Engineer: The target is a nitroreductase family protein from Fusobacterium.

Target sequence: MLEKLKQNRSHRSFEQMEIPKEDLEKILTAVTYSASARNAQESRFMYTNSEEQCRRIFKETKWAGAISWNPQENEAPTAYILLCHPSEKPNVMNFVDMGIALQSMTLLAQDLGYGCCILGAYNKKEVEKIFGLPKGYFSFLLLAIGKVKDTVSLVSTRDLSLKYQREEDNHHTVFKLPVEDLILTSIDENN

Starting minibinder sequence: MSEKEMIELFKEFAKSLAERYGADGFYASIQSEDSKDFKFYYNAFKDAYENGLDPTIFFLDFD

Backbone model:
Amino acid sequence: MLEKLKQNRSHRSFEQMEIPKEDLEKILTAVTYSASARNAQESRFMYTNSEEQCRRIFKETKWAGAISWNPQENEAPTAYILLCHPSEKPNVMNFVDMGIALQSMTLLAQDLGYGCCILGAYNKKEVEKIFGLPKGYFSFLLLAIGKVKDTVSLVSTRDLSLKYQREEDNHHTVFKLPVEDLILTSIDENN
Amino acid sequence: MSEKEMIELFKEFAKSLAERYGADGFYASIQSEDSKDFKFYYNAFKDAYENGLDPTIFFLDFD
Repeated sequence: MLEKLKQNRSHRSFEQMEIPKEDLEKILTAVTYSASARNAQESRFMYTNSEEQCRRIFKETKWAGAISWNPQENEAPTAYILLCHPSEKPNVMNFVDMGIALQSMTLLAQDLGYGCCILGAYNKKEVEKIFGLPKGYFSFLLLAIGKVKDTVSLVSTRDLSLKYQREEDNHHTVFKLPVEDLILTSIDENN
Repeated sequence: MSEKEMIELFKEFAKSLAERYGADGFYASIQSEDSKDFKFYYNAFKDAYENGLDPTIFFLDFD
């Protein structure tokens, strides 16, 4: 499990091959087993593997905000899952629920041999039109999916100012604090 | 609120976002009001603001 978590990286360059609808539906099964606040299960999902619709969605996305980079059209995702909610104003716990569902889907996608990127930066109105989002629902996050074409390394550092980097060979380096820097303290019976 | 006032709110938000999250690629992309990226992100900010949402999540991808 720990090794799978280390290897479950965001990917931003993909092979141009169709993802079978069956595989997307398997990935989506993760959301029914994901925890939600009060078990409310309010998140809703739309998905597509259509080549034409994926091209339209891709034009409405922005990537890698820490650097000046976006994937080219010939390395774009080949499937998307749109995260939706029946409230125009989800509360904090609704967004927590979406994050739990997203991470569950990325782990299952990895197990099936795919990579993902979670996107907040997309044209909400245009993507909702492309999906045909039903009245009474609103979108908030987009999961990009495909067979990975880039490589990603994880580098441990104590320097929080380091931004992720992308090389001309399509290699992406991500910097993470060691866990001891993320832990404030522990408590015991003798605080 | 005027369009000019909304643009100034967006610029203040964008500066704060870049400082808090190190989103330098994003911030560099919106320095000209005529750029495609400015229009993209400004419209996202305006939509979130008008719906009473914290716009932060709509400006990032995740690692």

Analyst: All structures and outcomes here are predictions, with no binding measurements behind them.

Engineer: The first design changes binder Leu53 to Tyr. This loop leucine only grazes target Glu88, Lys89, Pro90 and Phe140. What happens?

Analyst: It ranks about level with the start, which remains the running best. The tyrosine just brushes target Glu88 and Lys124, so the larger ring seems to find nothing to settle against.

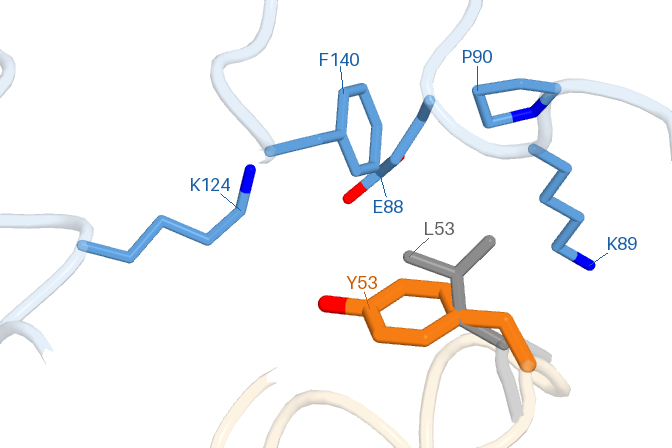
Binder Leu53 to Tyr near target Glu88, Lys89, Lys124 and Phe140, with the old side chain gray, the new one orange and target residues blue. Here and below, any dashes link polar atoms that lie close in one sampled model; the text follows the consensus of the predictions, so the two can differ.

Engineer: Binder Asn51, in helix 3, rests against target Glu88. What about Asn51 to Asp?

Analyst: That is predicted to be harmless, with no gain, so the start stays. The aspartate puts a negative charge near target Glu88, a repulsion perhaps offset by its new backbone hydrogen bond to target Lys89.

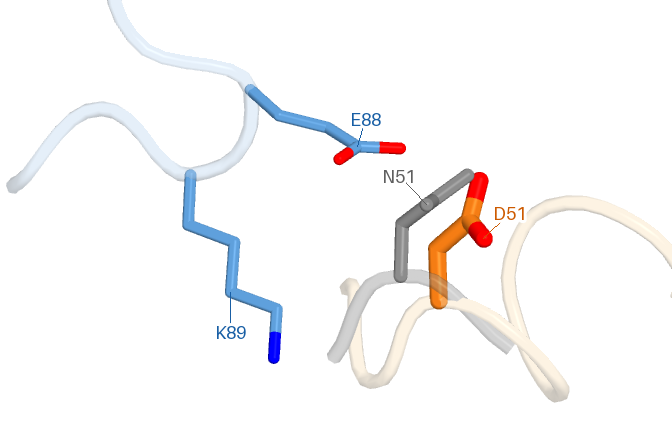
Binder Asn51 to Asp, with target Glu88 and Lys89.

Engineer: And binder Asn51 to Glu, at that same contact?

Analyst: Again the ranking hardly moves, and Asn51 stays. Glutamate packs against target Glu88 despite their like charges, while binder Phe58 loses its packing with target Phe140. Neither effect appears to matter much.

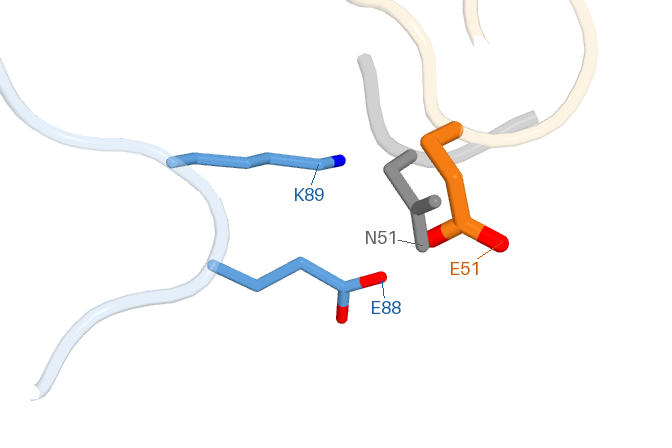
Binder Asn51 to Glu, beside target Glu88 and Lys89.

Engineer: In helix 2, binder Asp24 forms a salt bridge with target Lys163. How does Asp24 to Ser fare?

Analyst: It ranks about the same and is not kept. Serine trades the bridge for a hydrogen bond to the backbone of target Ala66, and binder Phe26 gains packing against target Gly65, which may compensate.

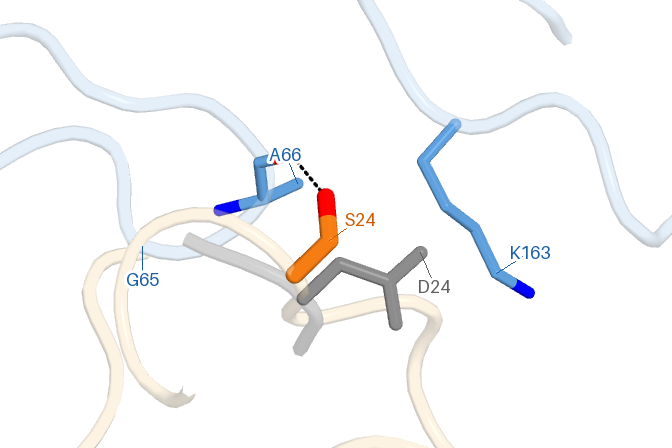
Binder Asp24 to Ser, with target Gly65, Ala66 and Lys163.

Engineer: Binder Phe58, in helix 4, lies against target Phe140. What does Phe58 to Val do?

Analyst: The mutation is predicted to be harmless, leaving the running best unchanged. Valine only skims target Gly120 and Ala121, but binder Leu53 now packs against target Phe140, possibly covering for the missing ring.

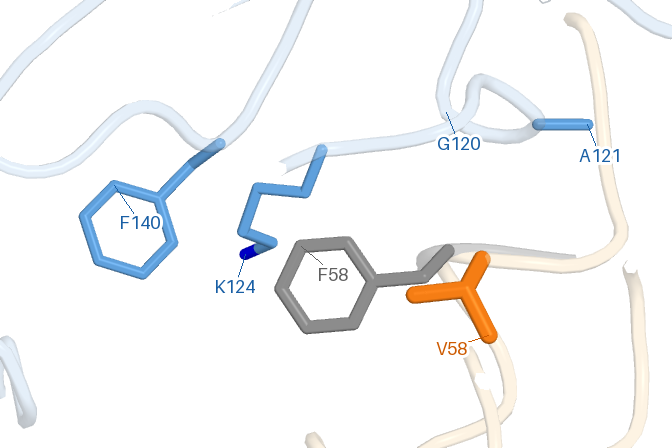
Binder Phe58 to Val, among target Gly120, Ala121, Lys124 and Phe140.

Engineer: Next come binder Asp24 to Ile and Phe59 to Lys together. Asp24 pairs with target Lys163, while Phe59, in helix 4, has only slight contact with target Ala121.

Analyst: This design ranks far worse and is dropped. Its placement on the target is too uncertain to read contacts from. Since serine is tolerated at 24, I suspect the lysine, whose charge could disturb the binder's own hydrophobic packing, but neither mutation appears alone.

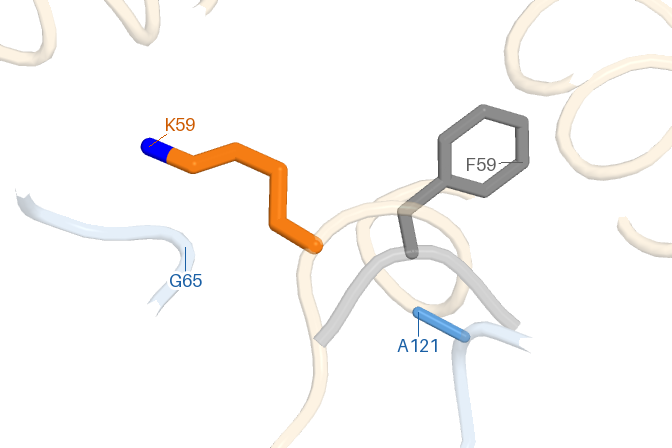
Binder Phe59 to Lys, with target Gly65 and Ala121.

Engineer: What about binder Phe26 to Met with Asn51 to Ser? Phe26, in helix 2, shares a backbone hydrogen bond with target Gly65, and Asn51 leans on target Glu88.

Analyst: The pair ranks far better and becomes the running best. Met26 keeps the backbone bond, while Ser51 keeps the packing and adds a hydrogen bond to target Glu88. A small hydroxyl suits a neighbouring carboxylate, and flexible methionine may fit more easily than a ring, but the credit cannot be divided.

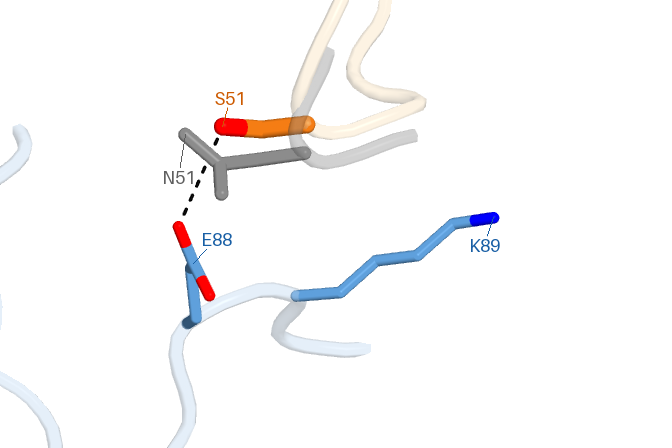
Binder Asn51 to Ser, with target Glu88 and Lys89.

Engineer: On that background, binder Ala23 to Gln? This loop alanine scarcely reaches target Gly65 and Ala66.

Analyst: It is predicted to be helpful and is carried forward. Glutamine packs against target Gly65, probably because the longer side chain spans a gap to the target's loop that alanine cannot.

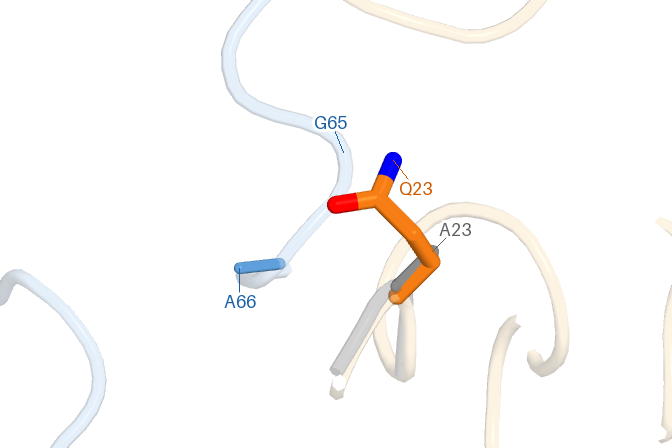
Binder Ala23 to Gln, beside target Gly65 and Ala66.

Engineer: Now binder Phe58 to Trp with Leu60 to Phe. Position 58 faces target Phe140, and the loop backbone at Leu60 hydrogen bonds to the backbone of target Gly120 and Ala121.

Analyst: Together they rank better, giving a new running best. Trp58 packs against target Lys124 and Phe140, and Phe60 retains the backbone bonds. Binder Gln23 gains a hydrogen bond to the backbone of target Ala66, while binder Ser51 loses its packing with target Glu88. The broad indole plausibly covers more surface, though either mutation could be responsible.

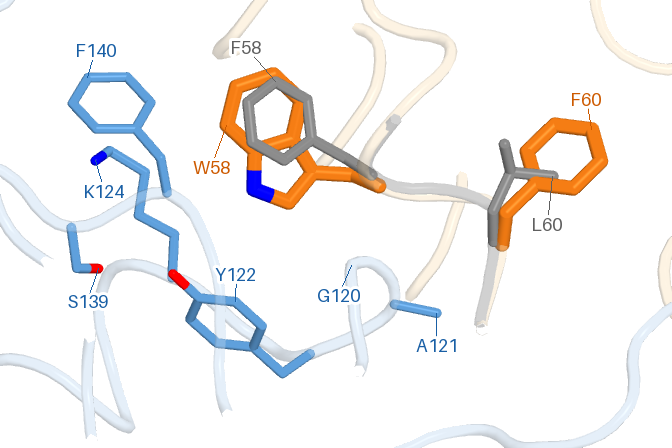
Binder Phe58 to Trp and Leu60 to Phe, with target Gly120, Ala121, Lys124 and Phe140.

Engineer: Binder Met26 holds target Gly65 through its backbone. What follows from Met26 to Asn?

Analyst: It is predicted to be very harmful, so methionine stays. Asparagine keeps that bond and adds others to the backbone of target Ile67 and Trp69, and binder Tyr27 engages target Gly65 and Ala66. However, binder Gln23 and Gly25 lose their hold on that loop. A polar residue replacing a hydrophobic one may shift the segment into a poorer arrangement despite the new bonds.

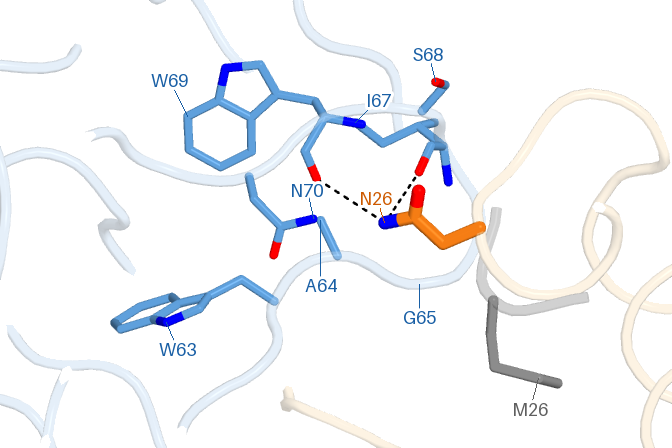
Binder Met26 to Asn, near target Trp63, Gly65, Ile67 and Trp69.

Engineer: Binder Tyr41, in helix 3, packs against target Lys62. How about Tyr41 to Glu?

Analyst: That ranks worse and is set aside. Glutamate hardly contacts the lysine, and binder Phe40 loses its packing with target Ala121. A ring along the lysine's hydrocarbon stem seems more useful than an opposite charge that forms no salt bridge.

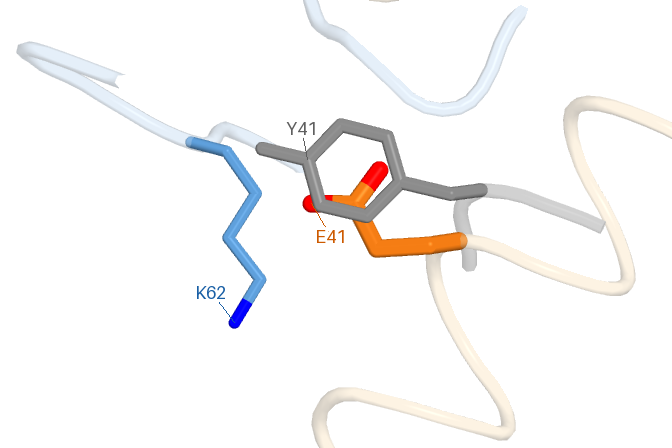
Binder Tyr41 to Glu, with target Lys62.

Engineer: In the binder's tail, Phe62 packs against target Ile118, and its backbone hydrogen bonds to target Ser10, Arg12 and Ile118. What of Phe62 to Val?

Analyst: The ranking is essentially unchanged, and phenylalanine stays. Valine preserves the contacts with target Ser10 and Ile118, though the Arg12 bond goes, as does binder Ser51's bond to target Glu88. A smaller hydrophobic side chain apparently suffices.

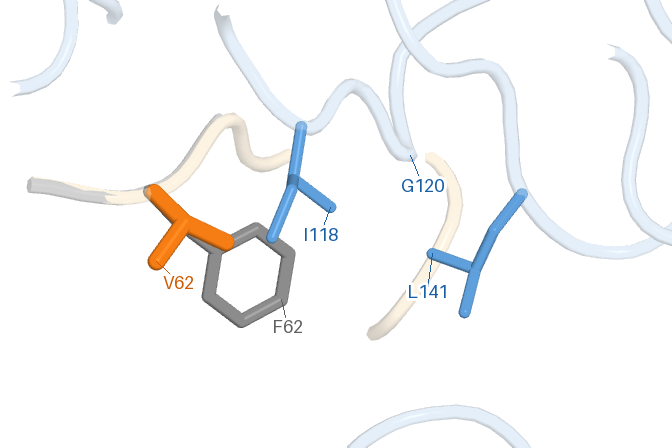
Binder Phe62 to Val, with target Ile118, Gly120 and Leu141.

Engineer: And binder Phe60 to Asp, where the backbone pairs with target Gly120 and Ala121?

Analyst: It ranks far worse and is discarded. Those bonds survive, and binder Ser51 and Leu53 even gain packing, but binder Gln23 and Gly25 lose their contacts with the target loop at Gly65 and Ala66. A hydrophobic residue at 60, leucine or phenylalanine, may support the binder shape that reaches this loop.

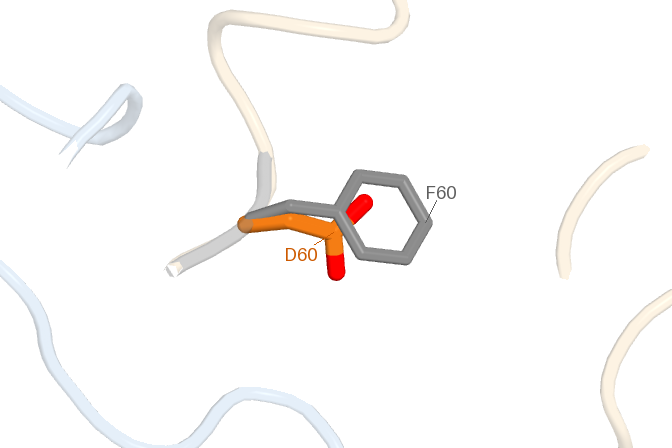
Binder Phe60 to Asp, with no target residue near enough to be drawn.

Engineer: Another design combines binder Asp47 to Phe and Asp63 to Gln. Asp47, in helix 3, forms a salt bridge with target Lys125. The terminal Asp63 forms one with target Arg12, and also contacts target Tyr164, His172, Val174 and Lys176.

Analyst: The combination is predicted to be harmful and is not kept. Both salt bridges vanish. Phe47 packs against target Lys124 instead, Gln63 loses target Val174, and binder Ser51 loses its bond to target Glu88. Lost charge pairing is a likely cause, although each mutation's share is unclear.

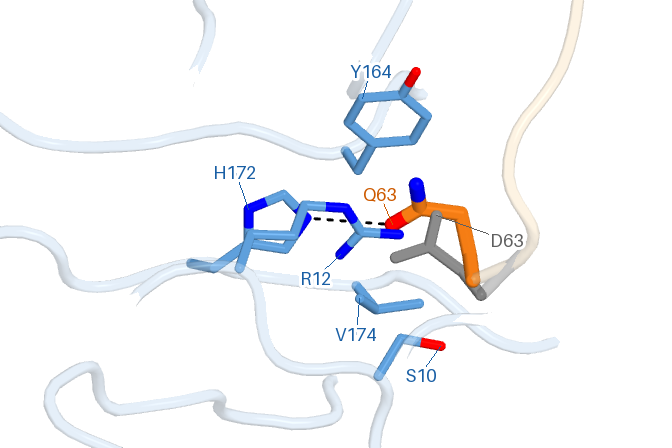
Binder Asp63 to Gln, among target Ser10, Arg12, Tyr164, His172 and Val174.

Engineer: Back at the ring resting on target Ile118, what does binder Phe62 to Leu give?

Analyst: A design that ranks alongside the running best without replacing it. Leucine keeps the packing and all the backbone bonds, again suggesting that this position has no need to be aromatic.

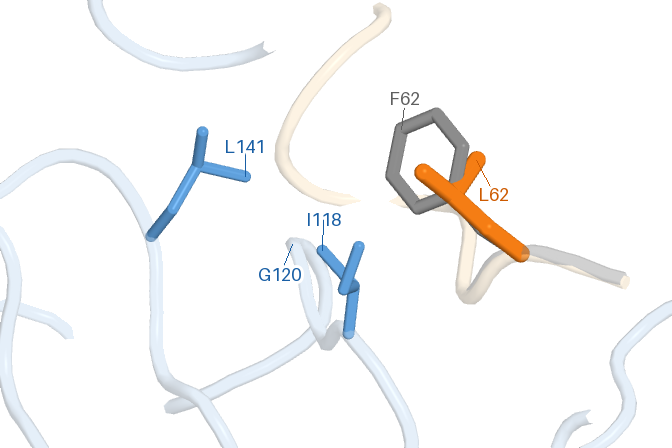
Binder Phe62 to Leu, beside target Ile118, Gly120 and Leu141.

Engineer: What about binder Gln23 to Met plus Leu53 to Asn? Gln23 touches target Gly65 and bonds to target Ala66, while Leu53 now lies against target Lys89.

Analyst: They are predicted to be harmless, and the running best stands. Met23 keeps only the Gly65 packing. Asn53 stays against the lysine and bonds to the backbone of target Glu88, and binder Gly52 gains a bond to target Lys89. Binder Phe40 loses some packing and Ser51 its hydrogen bond, so gains and losses may cancel.

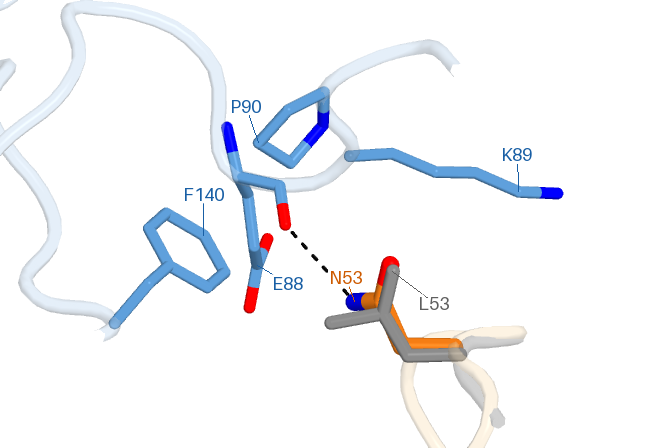
Binder Leu53 to Asn, with target Glu88, Lys89, Pro90 and Phe140.

Engineer: How does binder Asp63 to Tyr fare, replacing the aspartate paired with target Arg12?

Analyst: It ranks worse, so aspartate remains. Tyrosine packs against target Arg12, Tyr164, His172 and Val174 and keeps the hydrogen bonds, but the salt bridge is gone, and binder Asp61 loses its packing with target Cys117. Extra surface seems a poor substitute for negative charge here.

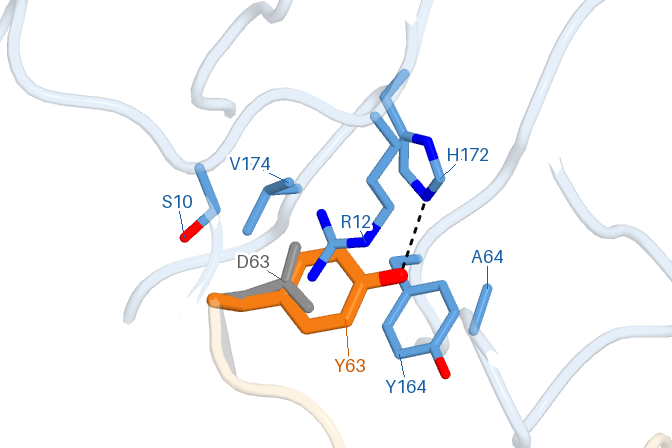
Binder Asp63 to Tyr, among target Arg12, Tyr164, His172 and Val174.

Engineer: And binder Phe59 to Arg with Phe62 to Arg? Phe59 grazes target Ala121, while Phe62 sits against target Ile118 and makes its backbone bonds.

Analyst: That is predicted to be very harmful and is rejected. No reliable bound arrangement emerges, so contacts cannot explain it. Arginines might disrupt hydrophobic packing or be repelled by target Arg12. Both designs with a positive charge at 59 fare badly, but each carries a second mutation.

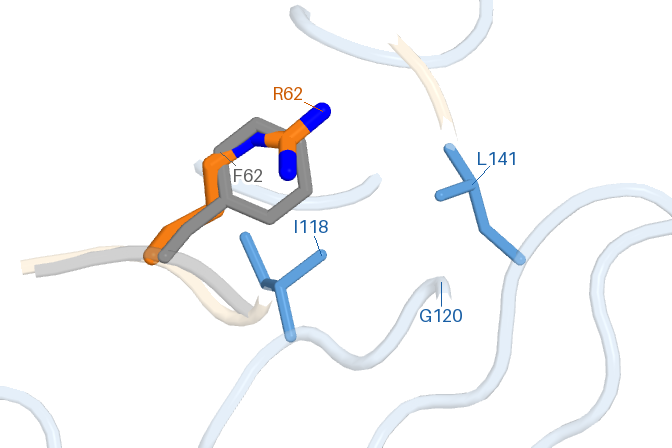
Binder Phe62 to Arg, with target Ile118, Gly120 and Leu141.

Engineer: Which design is best overall?

Analyst: The binder carrying Ala23 to Gln, Phe26 to Met, Asn51 to Ser, Phe58 to Trp and Leu60 to Phe. It ranks far better than the start, and its interface is predicted with confidence.

Final sequence: MSEKEMIELFKEFAKSLAERYGQDGMYASIQSEDSKDFKFYYNAFKDAYESGLDPTIWFFDFD

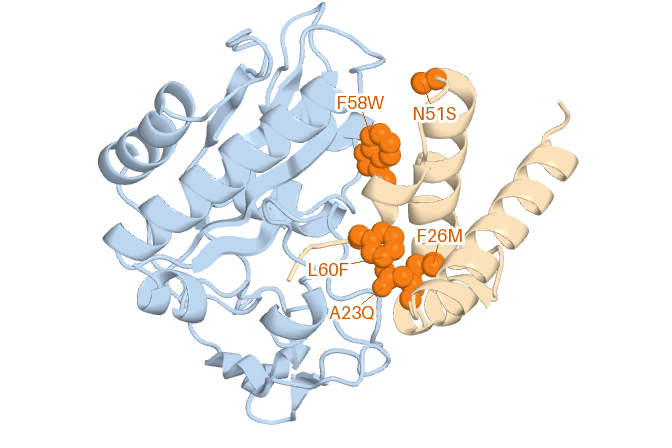
The whole final complex, with the target pale blue, the binder pale orange and side chains that differ from the start as orange spheres.

Engineer: So what does this target want from a binder?

Analyst: The predictions favor a tail, binder residues 60 to 63, that pairs its backbone with target Ile118, Gly120 and Ala121 and alternates hydrophobic and acidic side chains. That means phenylalanine at 60, phenylalanine, leucine or valine at 62, and aspartates at 61 and 63 facing target Arg12, though Asp61 is never varied.

They also favor a hold on the target's Gly65 loop, through the binder backbone at 25 and 26, with methionine at 26 and a longer side chain such as glutamine at 23. Elsewhere, the best design places Phe40 and Tyr41 against target Lys62, Asp47 by target Lys125, Ser51 by target Glu88, Ile57 against target Phe95 and Leu141, and Trp58 against target Lys124 and Phe140. Of those six, only Tyr41 has its value shown by a single mutation.

Binder positions 24 and 53 tolerate some change. The predictions argue against asparagine at 26, acids at 41 or 60, and removing the charge at 63, and, less certainly, against positive charges at 59 and 62.